The target is a DUF1127 domain-containing protein from unclassified Shimia.

Target sequence: MAYAANSAPVAAPKASGFSAFIANLAERLRQYRVYRETYNELSALSDRELNDLGLSRSMIRRLAIEASQDA

Starting nanobody, numbered sequentially along the chain: QVQLQESGGGTVQPGGSLKLSCSAAPEITSRIKLMGWFRQAPGQEREFVAGIQRYLGNTYYADSVKGRFTISRDNAMNAVYLQMNSVKAEDTAVYYCAAVTGWKSIRDPDNVDYWGQGTQVTVSS

The two are predicted to dock like this:
């Protein structure tokens, strides 16, 4: 008799769940890349250049996070 | 090939209000760090009016418009708006949308990477 129907794997995502999982992973990687790029760009600015933008060096991490979450 | 498109210019009486809009082409929107407005009256140099930063929303105003003009943006920086209140004859100028794609101050016109075509604002009784 077909016992295999009762042992269907739970570890594999459903088709819609798998697509969402892949999309979420891709989005997190994109956000991380944007975060790193923005952080590096702002960190390379002098204190004067940051002040001209109304920023302080302490704001760089926050700004990079905001940029990573921007569409 | 229009990268920035202004709208909303026109004639307004002293003390009145006017709202300018500028939309950015989708091709450049992701690179924009700051957007804002400059203006140029006949025989004068182009001068900074207002700007807004994309991510934290910091706003910048020329002293001559502070308290009377308000800059705002949509969430994706697809568009910026300049609400002009309590307008004066001195506000008569061509208003230009400006976009900066580097981490540089929008107050300096040399930092601007994209300019709009300009929209005329005329304050007359």
């Amino acid at each position: 008799m077909a016992y295999a129907a009762n042992s269907a794997p739970v570890a594999a995502p459903k088709a819609s769940g798998f697509s969402a999982f892949i999309a979420n992973l891709a989005e997190r990687l994109r956000q991380y890349r944007v975060y790193r790029e923005t952080y590096n760009e702002l960190s390379a600015l002098s204190d004067r250049e940051l002040n001209d933008l109304g920023l302080s060096r302490s704001m760089i991490r926050r700004l990079a996070i905001e940029a990573s979450q921007d569409a | 090939q229009v990268q920035l498109q202004e709208s909303g210019g026109g004639t307004v009486q002293p003390g009145g209000s006017l709202k300018l809009s500028c939309s950015a082409a989708p091709e450049i929107t992701s690179r924009i760090k700051l957007m804002g407005w400059f203006r140029q009256a006949p025989g004068q140099e182009r001068e900074f009016v207002a700007g807004i930063q994309r991510y934290l929303g910091n706003t910048y105003y020329a002293d001559s418009v502070k308290g009377r003009f308000t800059i705002s943006r949509d969430n994706a920086m697809n568009a910026v708006y300049l609400q002009m209140n309590s307008v004066k004859a001195e506000d008569t100028a061509v208003y230009y949308c400006a976009a900066v794609t580097g981490w540089k101050s929008i107050r300096d016109p040399d930092n601007v990477d994209y300019w709009g075509q300009g929209t005329q604002v005329t304050v007359s009784s």

The structures are computed, and whether a mutation helps or hurts binding is a prediction that no experiment has checked.

## Trial 1: tryptophan 103 to phenylalanine

The first mutation changes tryptophan 103 to phenylalanine in the nanobody's CDR3. The tryptophan lies against the target's Glu41, Leu42, Leu53 and Leu63, and also hydrogen bonds to Glu41.

This is predicted to be strongly deleterious, so the starting design remains the baseline. The mutant has no reliably modelled position on the target, which leaves no new contacts to inspect. Phenylalanine is still aromatic, but it is smaller and lacks the indole NH, so it probably gives up both the hydrogen bond and some coverage of the leucines.

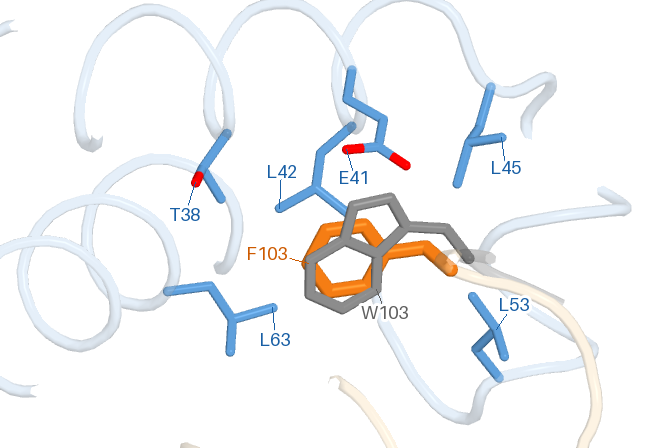
Tryptophan 103 to phenylalanine, with the old side chain in gray, the new one in orange and the target's residues, including Glu41, Leu42, Leu53 and Leu63, in blue. Dashes in these pictures mark polar contacts in a single prediction; the text counts only contacts that most of the models share.

## Trial 2: leucine 34 to phenylalanine

In CDR1, the binder's Leu34 rests against the target's Leu53, a helical residue. This trial takes leucine 34 to phenylalanine.

The mutation is predicted to be beneficial and becomes part of the baseline. Phe34 has the same partner, while the binder's Trp103 loses its contact with target Leu63. A broad, flat ring may cover Leu53 more completely than a leucine does, without bringing any polar atoms to that surface.

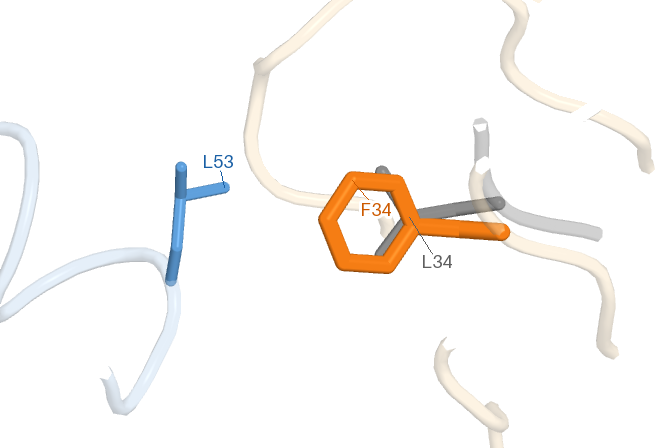
Leucine 34 to phenylalanine, beside the target's Leu53.

## Trial 3: phenylalanine 34 to tyrosine

Changing phenylalanine 34 to tyrosine adds a hydroxyl to the binder ring that sits on target Leu53.

The prediction is strongly deleterious, and Phe34 stays. Tyr34 still touches Leu53 and even hydrogen bonds to its backbone, but the binder's Tyr60 and Trp103 both stop packing against that residue. Tyr60 picks up target Gly54, Trp103 regains Leu63, and binder Leu56 reaches Met59. Accommodating the hydroxyl seems to disturb the aromatic cluster around Leu53, at a cost the extra hydrogen bond does not repay.

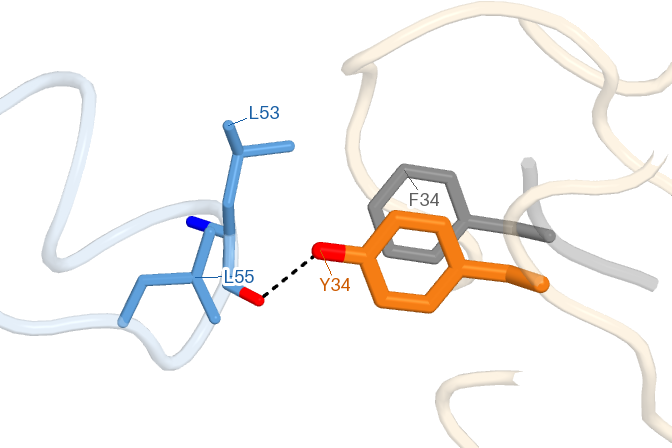
Phenylalanine 34 to tyrosine, with target residues Leu53 and Leu55.

## Trial 4: tryptophan 103 to phenylalanine

The mutation of tryptophan 103 to phenylalanine now goes into the design carrying Phe34. Here the tryptophan contacts the target's Thr38, Glu41, Leu42 and Leu53, with its hydrogen bond to Glu41 intact.

Again the change is predicted to be strongly deleterious, and it is dropped. No dependable bound arrangement emerges. The larger side chain at binder position 34 apparently cannot make up for the loss of the indole.

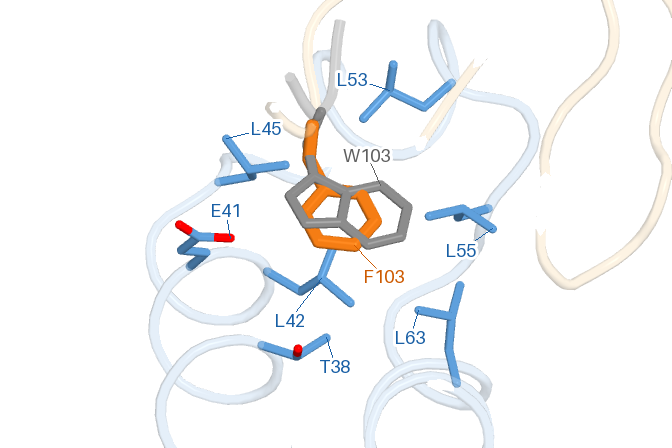
Tryptophan 103 to phenylalanine, among target residues including Thr38, Glu41, Leu42 and Leu53.

## Trial 5: arginine 54 to lysine

The binder's Arg54, in CDR2, forms a salt bridge with Asp70, which lies outside the helices near the target's C-terminus. The mutation is arginine 54 to lysine.

It is predicted to be neutral, so the baseline keeps arginine. Lys54 makes the same salt bridge, and Trp103 adds a contact with target Leu55. This suggests that a positive charge on a long, flexible side chain is enough here, with no special need for arginine's guanidinium group.

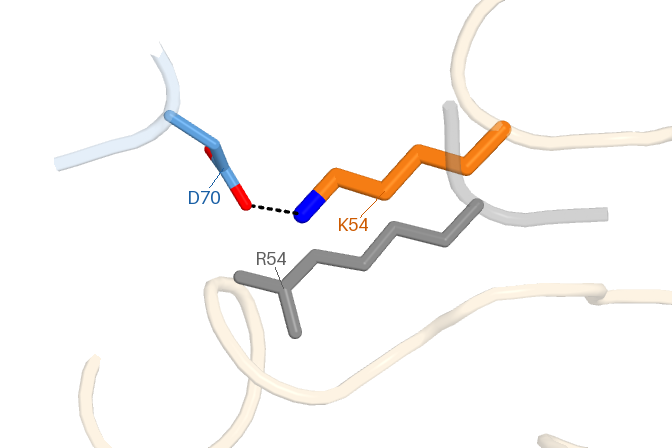
Arginine 54 to lysine, next to the target's Asp70.

## Trial 6: tryptophan 103 to methionine

Next comes tryptophan 103 to methionine, which puts a flexible hydrophobic chain in place of the ring that touches target Thr38, Leu42 and Leu53 and hydrogen bonds to Glu41.

A strongly deleterious effect is predicted, and the baseline is unchanged. The binder can no longer be placed on the target with confidence. Methionine often suits leucine-rich surfaces, but it offers neither a wide rigid face nor a side-chain hydrogen bond donor, so hydrophobicity alone seems insufficient.

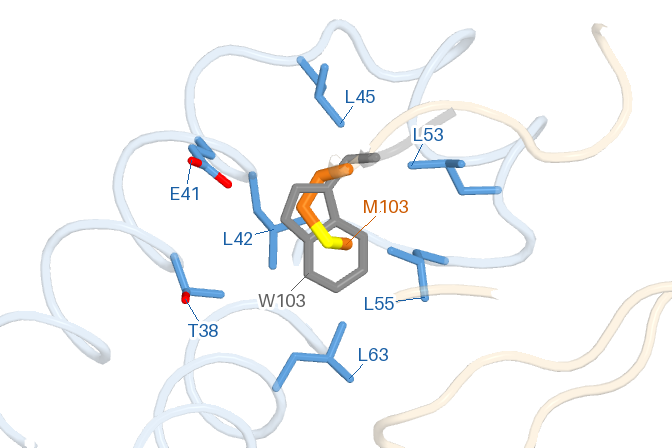
Tryptophan 103 to methionine, with target residues including Thr38, Glu41, Leu42 and Leu53.

## Trial 7: arginine 54 to aspartate

Mutating arginine 54 to aspartate shortens the binder side chain that pairs with target Asp70 and reverses its charge.

The reversal is predicted to be strongly deleterious and is not kept. Asp54 has no lasting contact with the target. Other contacts appear, from binder Ser30 to Ala71, Leu56 to Met59 and Trp103 to Leu55, but they do not rescue the design. Given that lysine is tolerated, the likely cause is the lost salt bridge, perhaps compounded by repulsion between the aspartates.

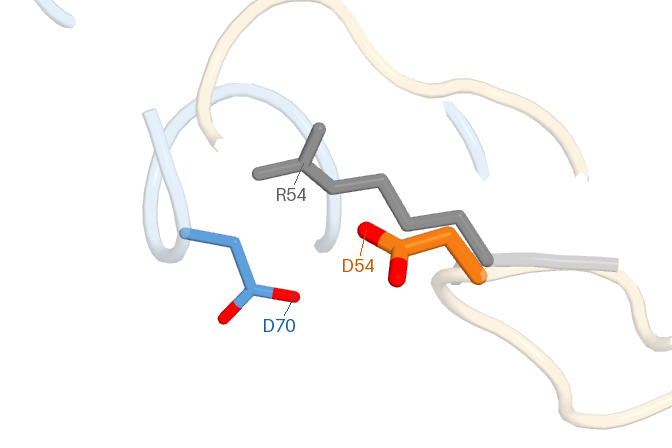
Arginine 54 to aspartate, shown with the target's Asp70.

## Trial 8: tyrosine 55 to glutamine

Tyr55 of the binder's CDR2 lies across the target's last helix, touching Leu63, Glu66 and Ala67, as well as Asp70 just beyond it. This trial changes tyrosine 55 to glutamine.

The predicted effect is neutral, and tyrosine is retained. Gln55 holds on to Leu63, Glu66 and Ala67 but not Asp70, while binder Leu56 gains Met59 and Trp103 regains Leu63. An aromatic ring appears to be optional here. Glutamine may be long enough to lie along the same helix, with an uncharged polar tip that is comfortable near the acidic residues.

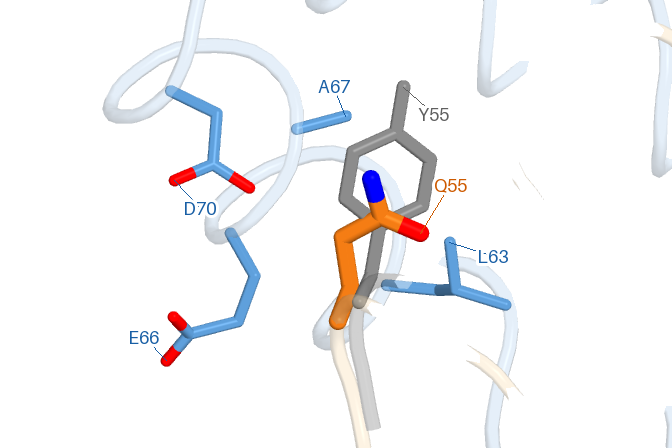
Tyrosine 55 to glutamine, against the target's Leu63, Glu66, Ala67 and Asp70.

## Trial 9: leucine 56 to tyrosine

The neighboring CDR2 residue, Leu56, touches the target's Leu63. Here the mutation is leucine 56 to tyrosine.

This one is predicted to be deleterious, so leucine stays for now. Tyr56 spreads over the target's Leu55, Met59, Arg62 and Leu63, and Trp103 also reaches Leu55. The wider contact does not explain the result. The ring may simply be too bulky to sit comfortably, a reminder that touching more of the target need not mean fitting it better.

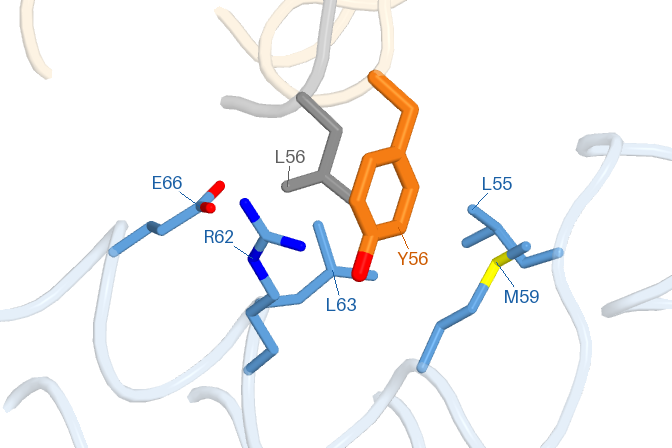
Leucine 56 to tyrosine, with target residues including Leu55, Met59, Arg62 and Leu63.

## Trial 10: phenylalanine 34 to valine

With phenylalanine 34 to valine, a short branched side chain replaces the binder ring that rests on target Leu53.

Valine is predicted to be strongly deleterious, and the baseline holds. Val34 only grazes Leu53, and the binder's Tyr60 loses its hydrogen bond to the Leu53 backbone. Binder Asn58 and Tyr60 now press on target Gly54, and Leu56 on Met59. Valine is probably too short to fill the space. Together with the leucine and tyrosine results, this points to a site that favors a large, entirely nonpolar side chain.

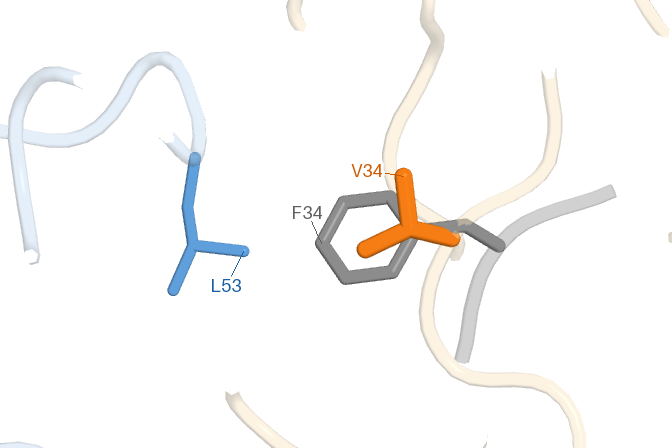
Phenylalanine 34 to valine, near the target's Leu53.

## Trial 11: aspartate 110 to serine

The binder's Asp110 belongs to CDR3 but makes no persistent contact with the target. Changing aspartate 110 to serine removes its negative charge.

The mutation is predicted to be neutral and is not carried forward. Ser110 also stays clear of the target, and the other contacts are unchanged. This position presumably lies too far from the interface for the swap to matter.

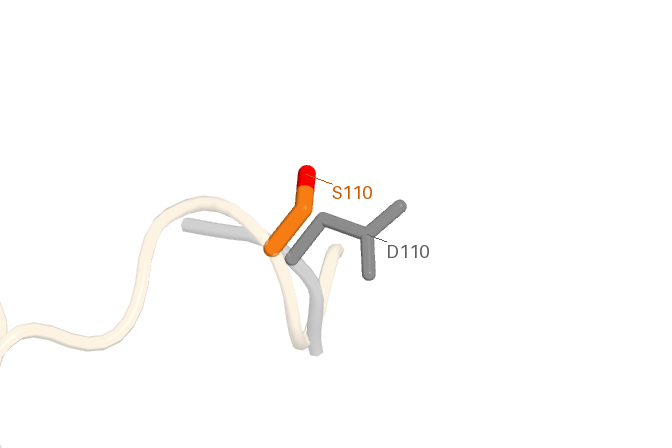
Aspartate 110 to serine, with no target residue near enough to be drawn.

## Trial 12: arginine 31 to serine and leucine 56 to asparagine

This trial combines arginine 31 to serine in CDR1 with leucine 56 to asparagine in CDR2. The binder's Arg31 has no stable partner on the target, while its Leu56 touches Leu63.

Together they are predicted to be beneficial, and both join Phe34 in the baseline. Ser31 remains out of contact, Asn56 still lies against Leu63, and Trp103 recovers its own contact with Leu63. A compact polar residue may suit position 56, which would be consistent with the tyrosine result, or removing Arg31 may help indirectly. Neither mutation is tested alone, so the gain belongs to the pair.

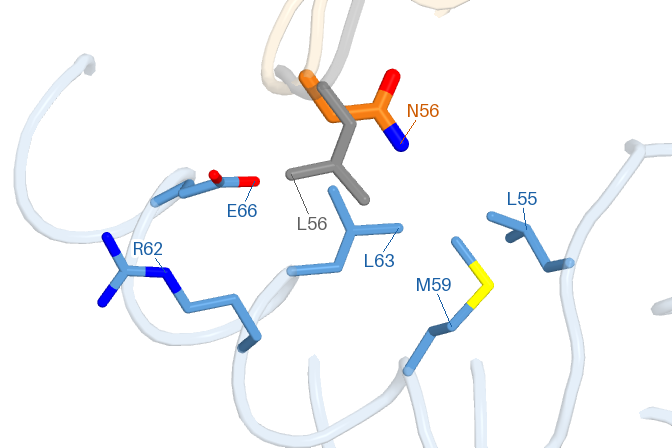
Leucine 56 to asparagine, with target residues including Met59, Arg62 and Leu63.

## Trial 13: serine 105 to glycine

Ser105, close to Trp103 in the binder's CDR3, only brushes the target's Asp52 and Leu53. The mutation is serine 105 to glycine.

Small as it is, the change is predicted to be strongly deleterious, so serine stays. The modelled complex becomes too uncertain to read. Such light contacts hardly account for this. One possibility is that glycine makes the loop more flexible, so that it no longer holds Trp103 in position.

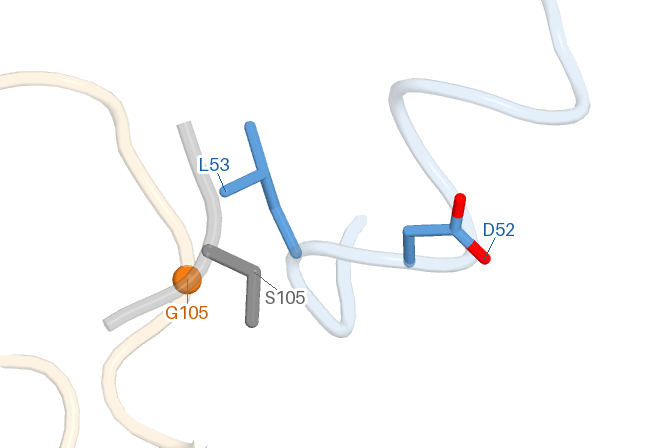
Serine 105 to glycine, beside the target's Asp52 and Leu53.

## Trial 14: tyrosine 55 to arginine

Changing tyrosine 55 to arginine brings a positive charge to the binder position that touches target Leu63, Glu66, Ala67 and Asp70.

The outcome is predicted to be strongly deleterious, and the mutation is discarded. There is no trustworthy binding geometry in which to look for a new salt bridge. Although Glu66 and Asp70 are acidic, this side chain also has to cover Leu63 and Ala67. A charged group may do that poorly, especially beside the binder's own Arg54.

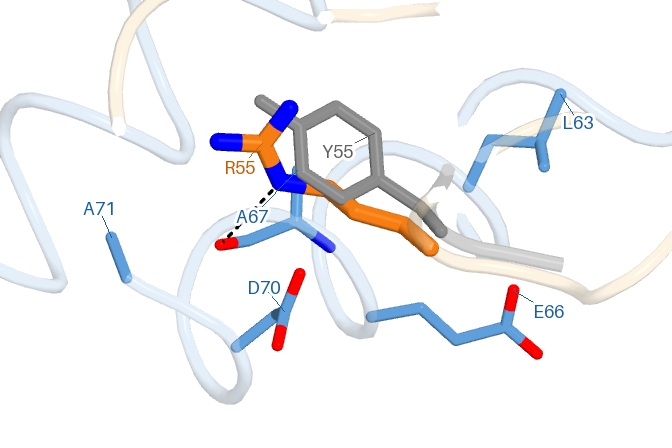
Tyrosine 55 to arginine, with target residues including Leu63, Glu66, Ala67 and Asp70.

## Trial 15: tyrosine 60 to tryptophan

The binder's Tyr60, in CDR2, both leans on target Leu53 and hydrogen bonds to its backbone. This trial enlarges it, tyrosine 60 to tryptophan.

The larger ring is predicted to be strongly deleterious, leaving the baseline as it is. Trp60 still touches Leu53, but the hydrogen bond is gone, and binder Tyr55 loses contact with Glu66. A new hydrogen bond from binder Arg107 to the backbone of target Asp52 does not compensate. Tyrosine probably puts its hydroxyl at a distance and angle that the indole NH cannot match.

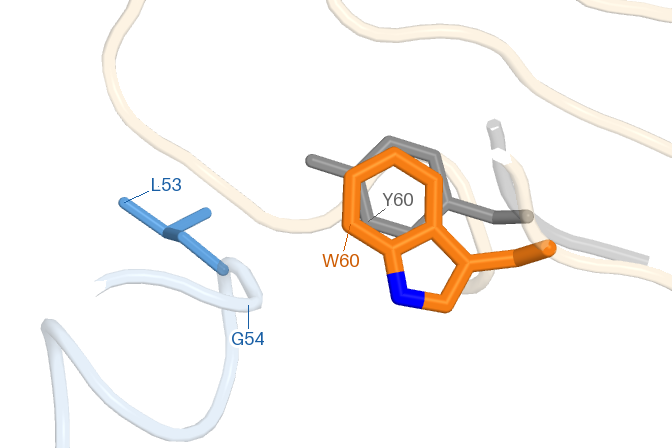
Tyrosine 60 to tryptophan, with the target's Leu53 and Gly54.

## Trial 16: tryptophan 103 to phenylalanine

The change of tryptophan 103 to phenylalanine returns, on a baseline that includes Ser31 and Asn56. The tryptophan here hydrogen bonds to target Glu41 and contacts Leu42, Leu53 and Leu63.

As before, it is predicted to be strongly deleterious and is left out. The binder again fails to settle into a credible position. The same result in different backgrounds suggests that the need for tryptophan comes from the target surface it meets.

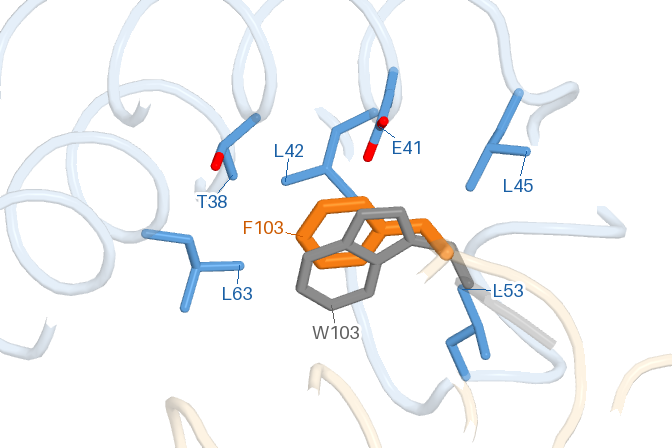
Tryptophan 103 to phenylalanine, surrounded by target residues including Glu41, Leu42, Leu53 and Leu63.

## Trial 17: tyrosine 55 to asparagine

The mutation of tyrosine 55 to asparagine places a short amide where the binder's ring spans target Leu63, Glu66, Ala67 and Asp70.

Its predicted effect is strongly deleterious, and Tyr55 remains. The calculation yields no convincing complex. Asparagine is one methylene shorter than the tolerated glutamine and may not reach across the helix, although glutamine was tested on an earlier baseline. With the arginine result, this suggests that the position needs length without charge.

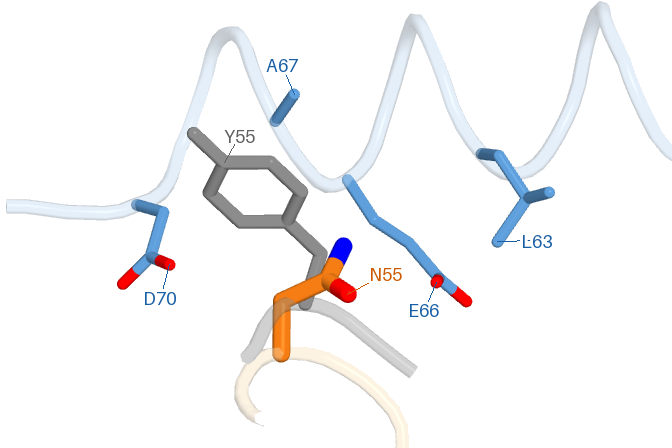
Tyrosine 55 to asparagine, shown with the target's Leu63, Glu66, Ala67 and Asp70.

## Trial 18: asparagine 58 to leucine

Asn58 in the binder's CDR2 makes only glancing contact with the target's Gly54, Leu55 and Met59. The mutation, asparagine 58 to leucine, gives it a nonpolar side chain of similar size.

Leucine is predicted to be beneficial and enters the baseline. Leu58 settles against Gly54, in the target loop that follows Leu53. Glycine has no side chain, so its backbone is open to close approach, and leucine may cover it without the cost of stripping water from an amide.

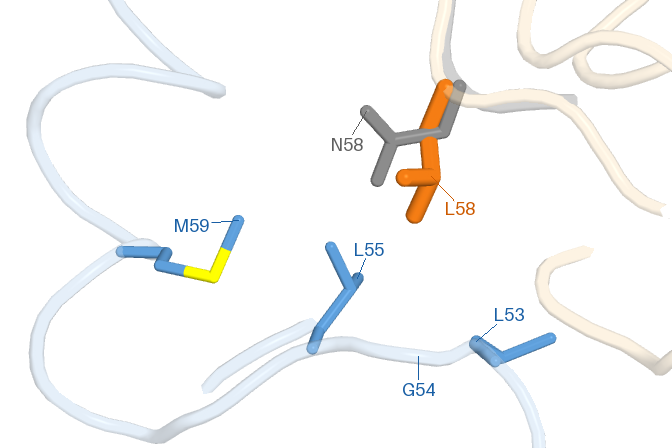
Asparagine 58 to leucine, with the target's Leu53, Gly54, Leu55 and Met59.

## Trial 19: tryptophan 103 to tyrosine

Changing tryptophan 103 to tyrosine keeps an aromatic ring and a hydrogen bond donor at the binder position that bonds to target Glu41 and touches Leu42, Leu53 and Leu63.

Tyrosine is predicted to be strongly deleterious, so tryptophan is kept. The mutant cannot be positioned on the target with any certainty. A donor on a ring is apparently not enough. As with phenylalanine and methionine, what is missing is probably the indole's particular combination of breadth and NH placement.

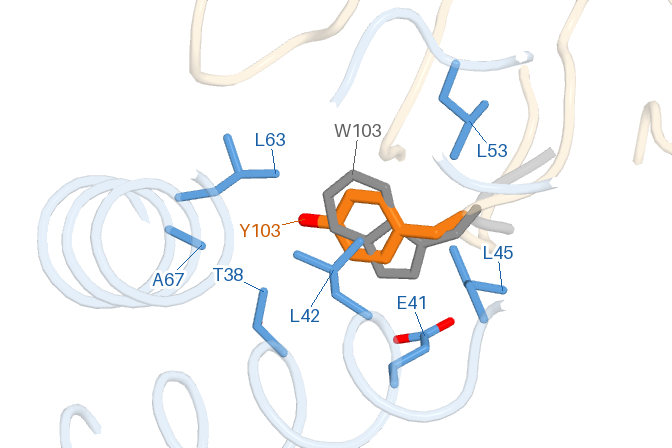
Tryptophan 103 to tyrosine, among target residues including Glu41, Leu42, Leu53 and Leu63.

## The final design

The best design is the baseline from trial 18. It carries arginine 31 to serine, leucine 34 to phenylalanine, leucine 56 to asparagine and asparagine 58 to leucine. It is predicted to be a large improvement on the starting nanobody, and its interface is modelled with confidence.

Final sequence: QVQLQESGGGTVQPGGSLKLSCSAAPEITSSIKFMGWFRQAPGQEREFVAGIQRYNGLTYYADSVKGRFTISRDNAMNAVYLQMNSVKAEDTAVYYCAAVTGWKSIRDPDNVDYWGQGTQVTVSS

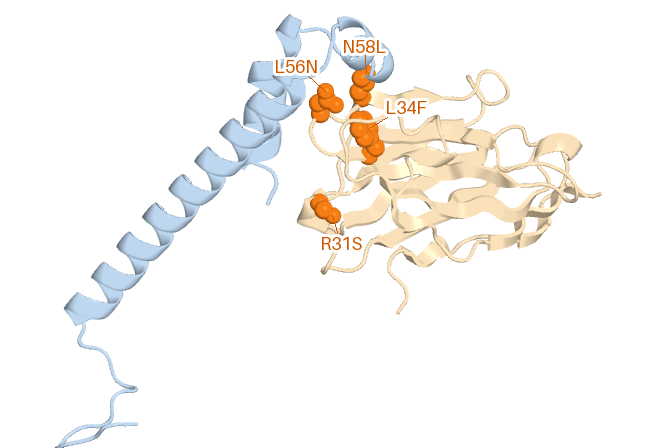
The whole final complex, with the target in pale blue, the binder in pale orange and the side chains that differ from the start as orange spheres.

## What this target wants

The predictions favor a binder that surrounds the target's Leu53 with well-fitted aromatic residues. Trp103 appears central, linking that residue with Leu42 and Leu63 while hydrogen bonding to Glu41. Binder position 34 does best with nonpolar phenylalanine, and position 60 with a tyrosine that reaches the Leu53 backbone.

Around this core, the predictions favor a positive charge at binder position 54, either arginine or lysine, to pair with target Asp70. Position 55 suits a long uncharged residue such as tyrosine or glutamine, and position 58 a leucine against target Gly54. Asparagine at 56 is supported only in combination with serine at 31.

The changes to avoid, on these predictions, are phenylalanine, methionine or tyrosine at 103, tyrosine or valine at 34, and aspartate at 54. The same goes for arginine or asparagine at 55, extra bulk at 56 or 60, and glycine at 105. An added contact or hydrogen bond is a poor trade when it disturbs the packing around the target's Leu53.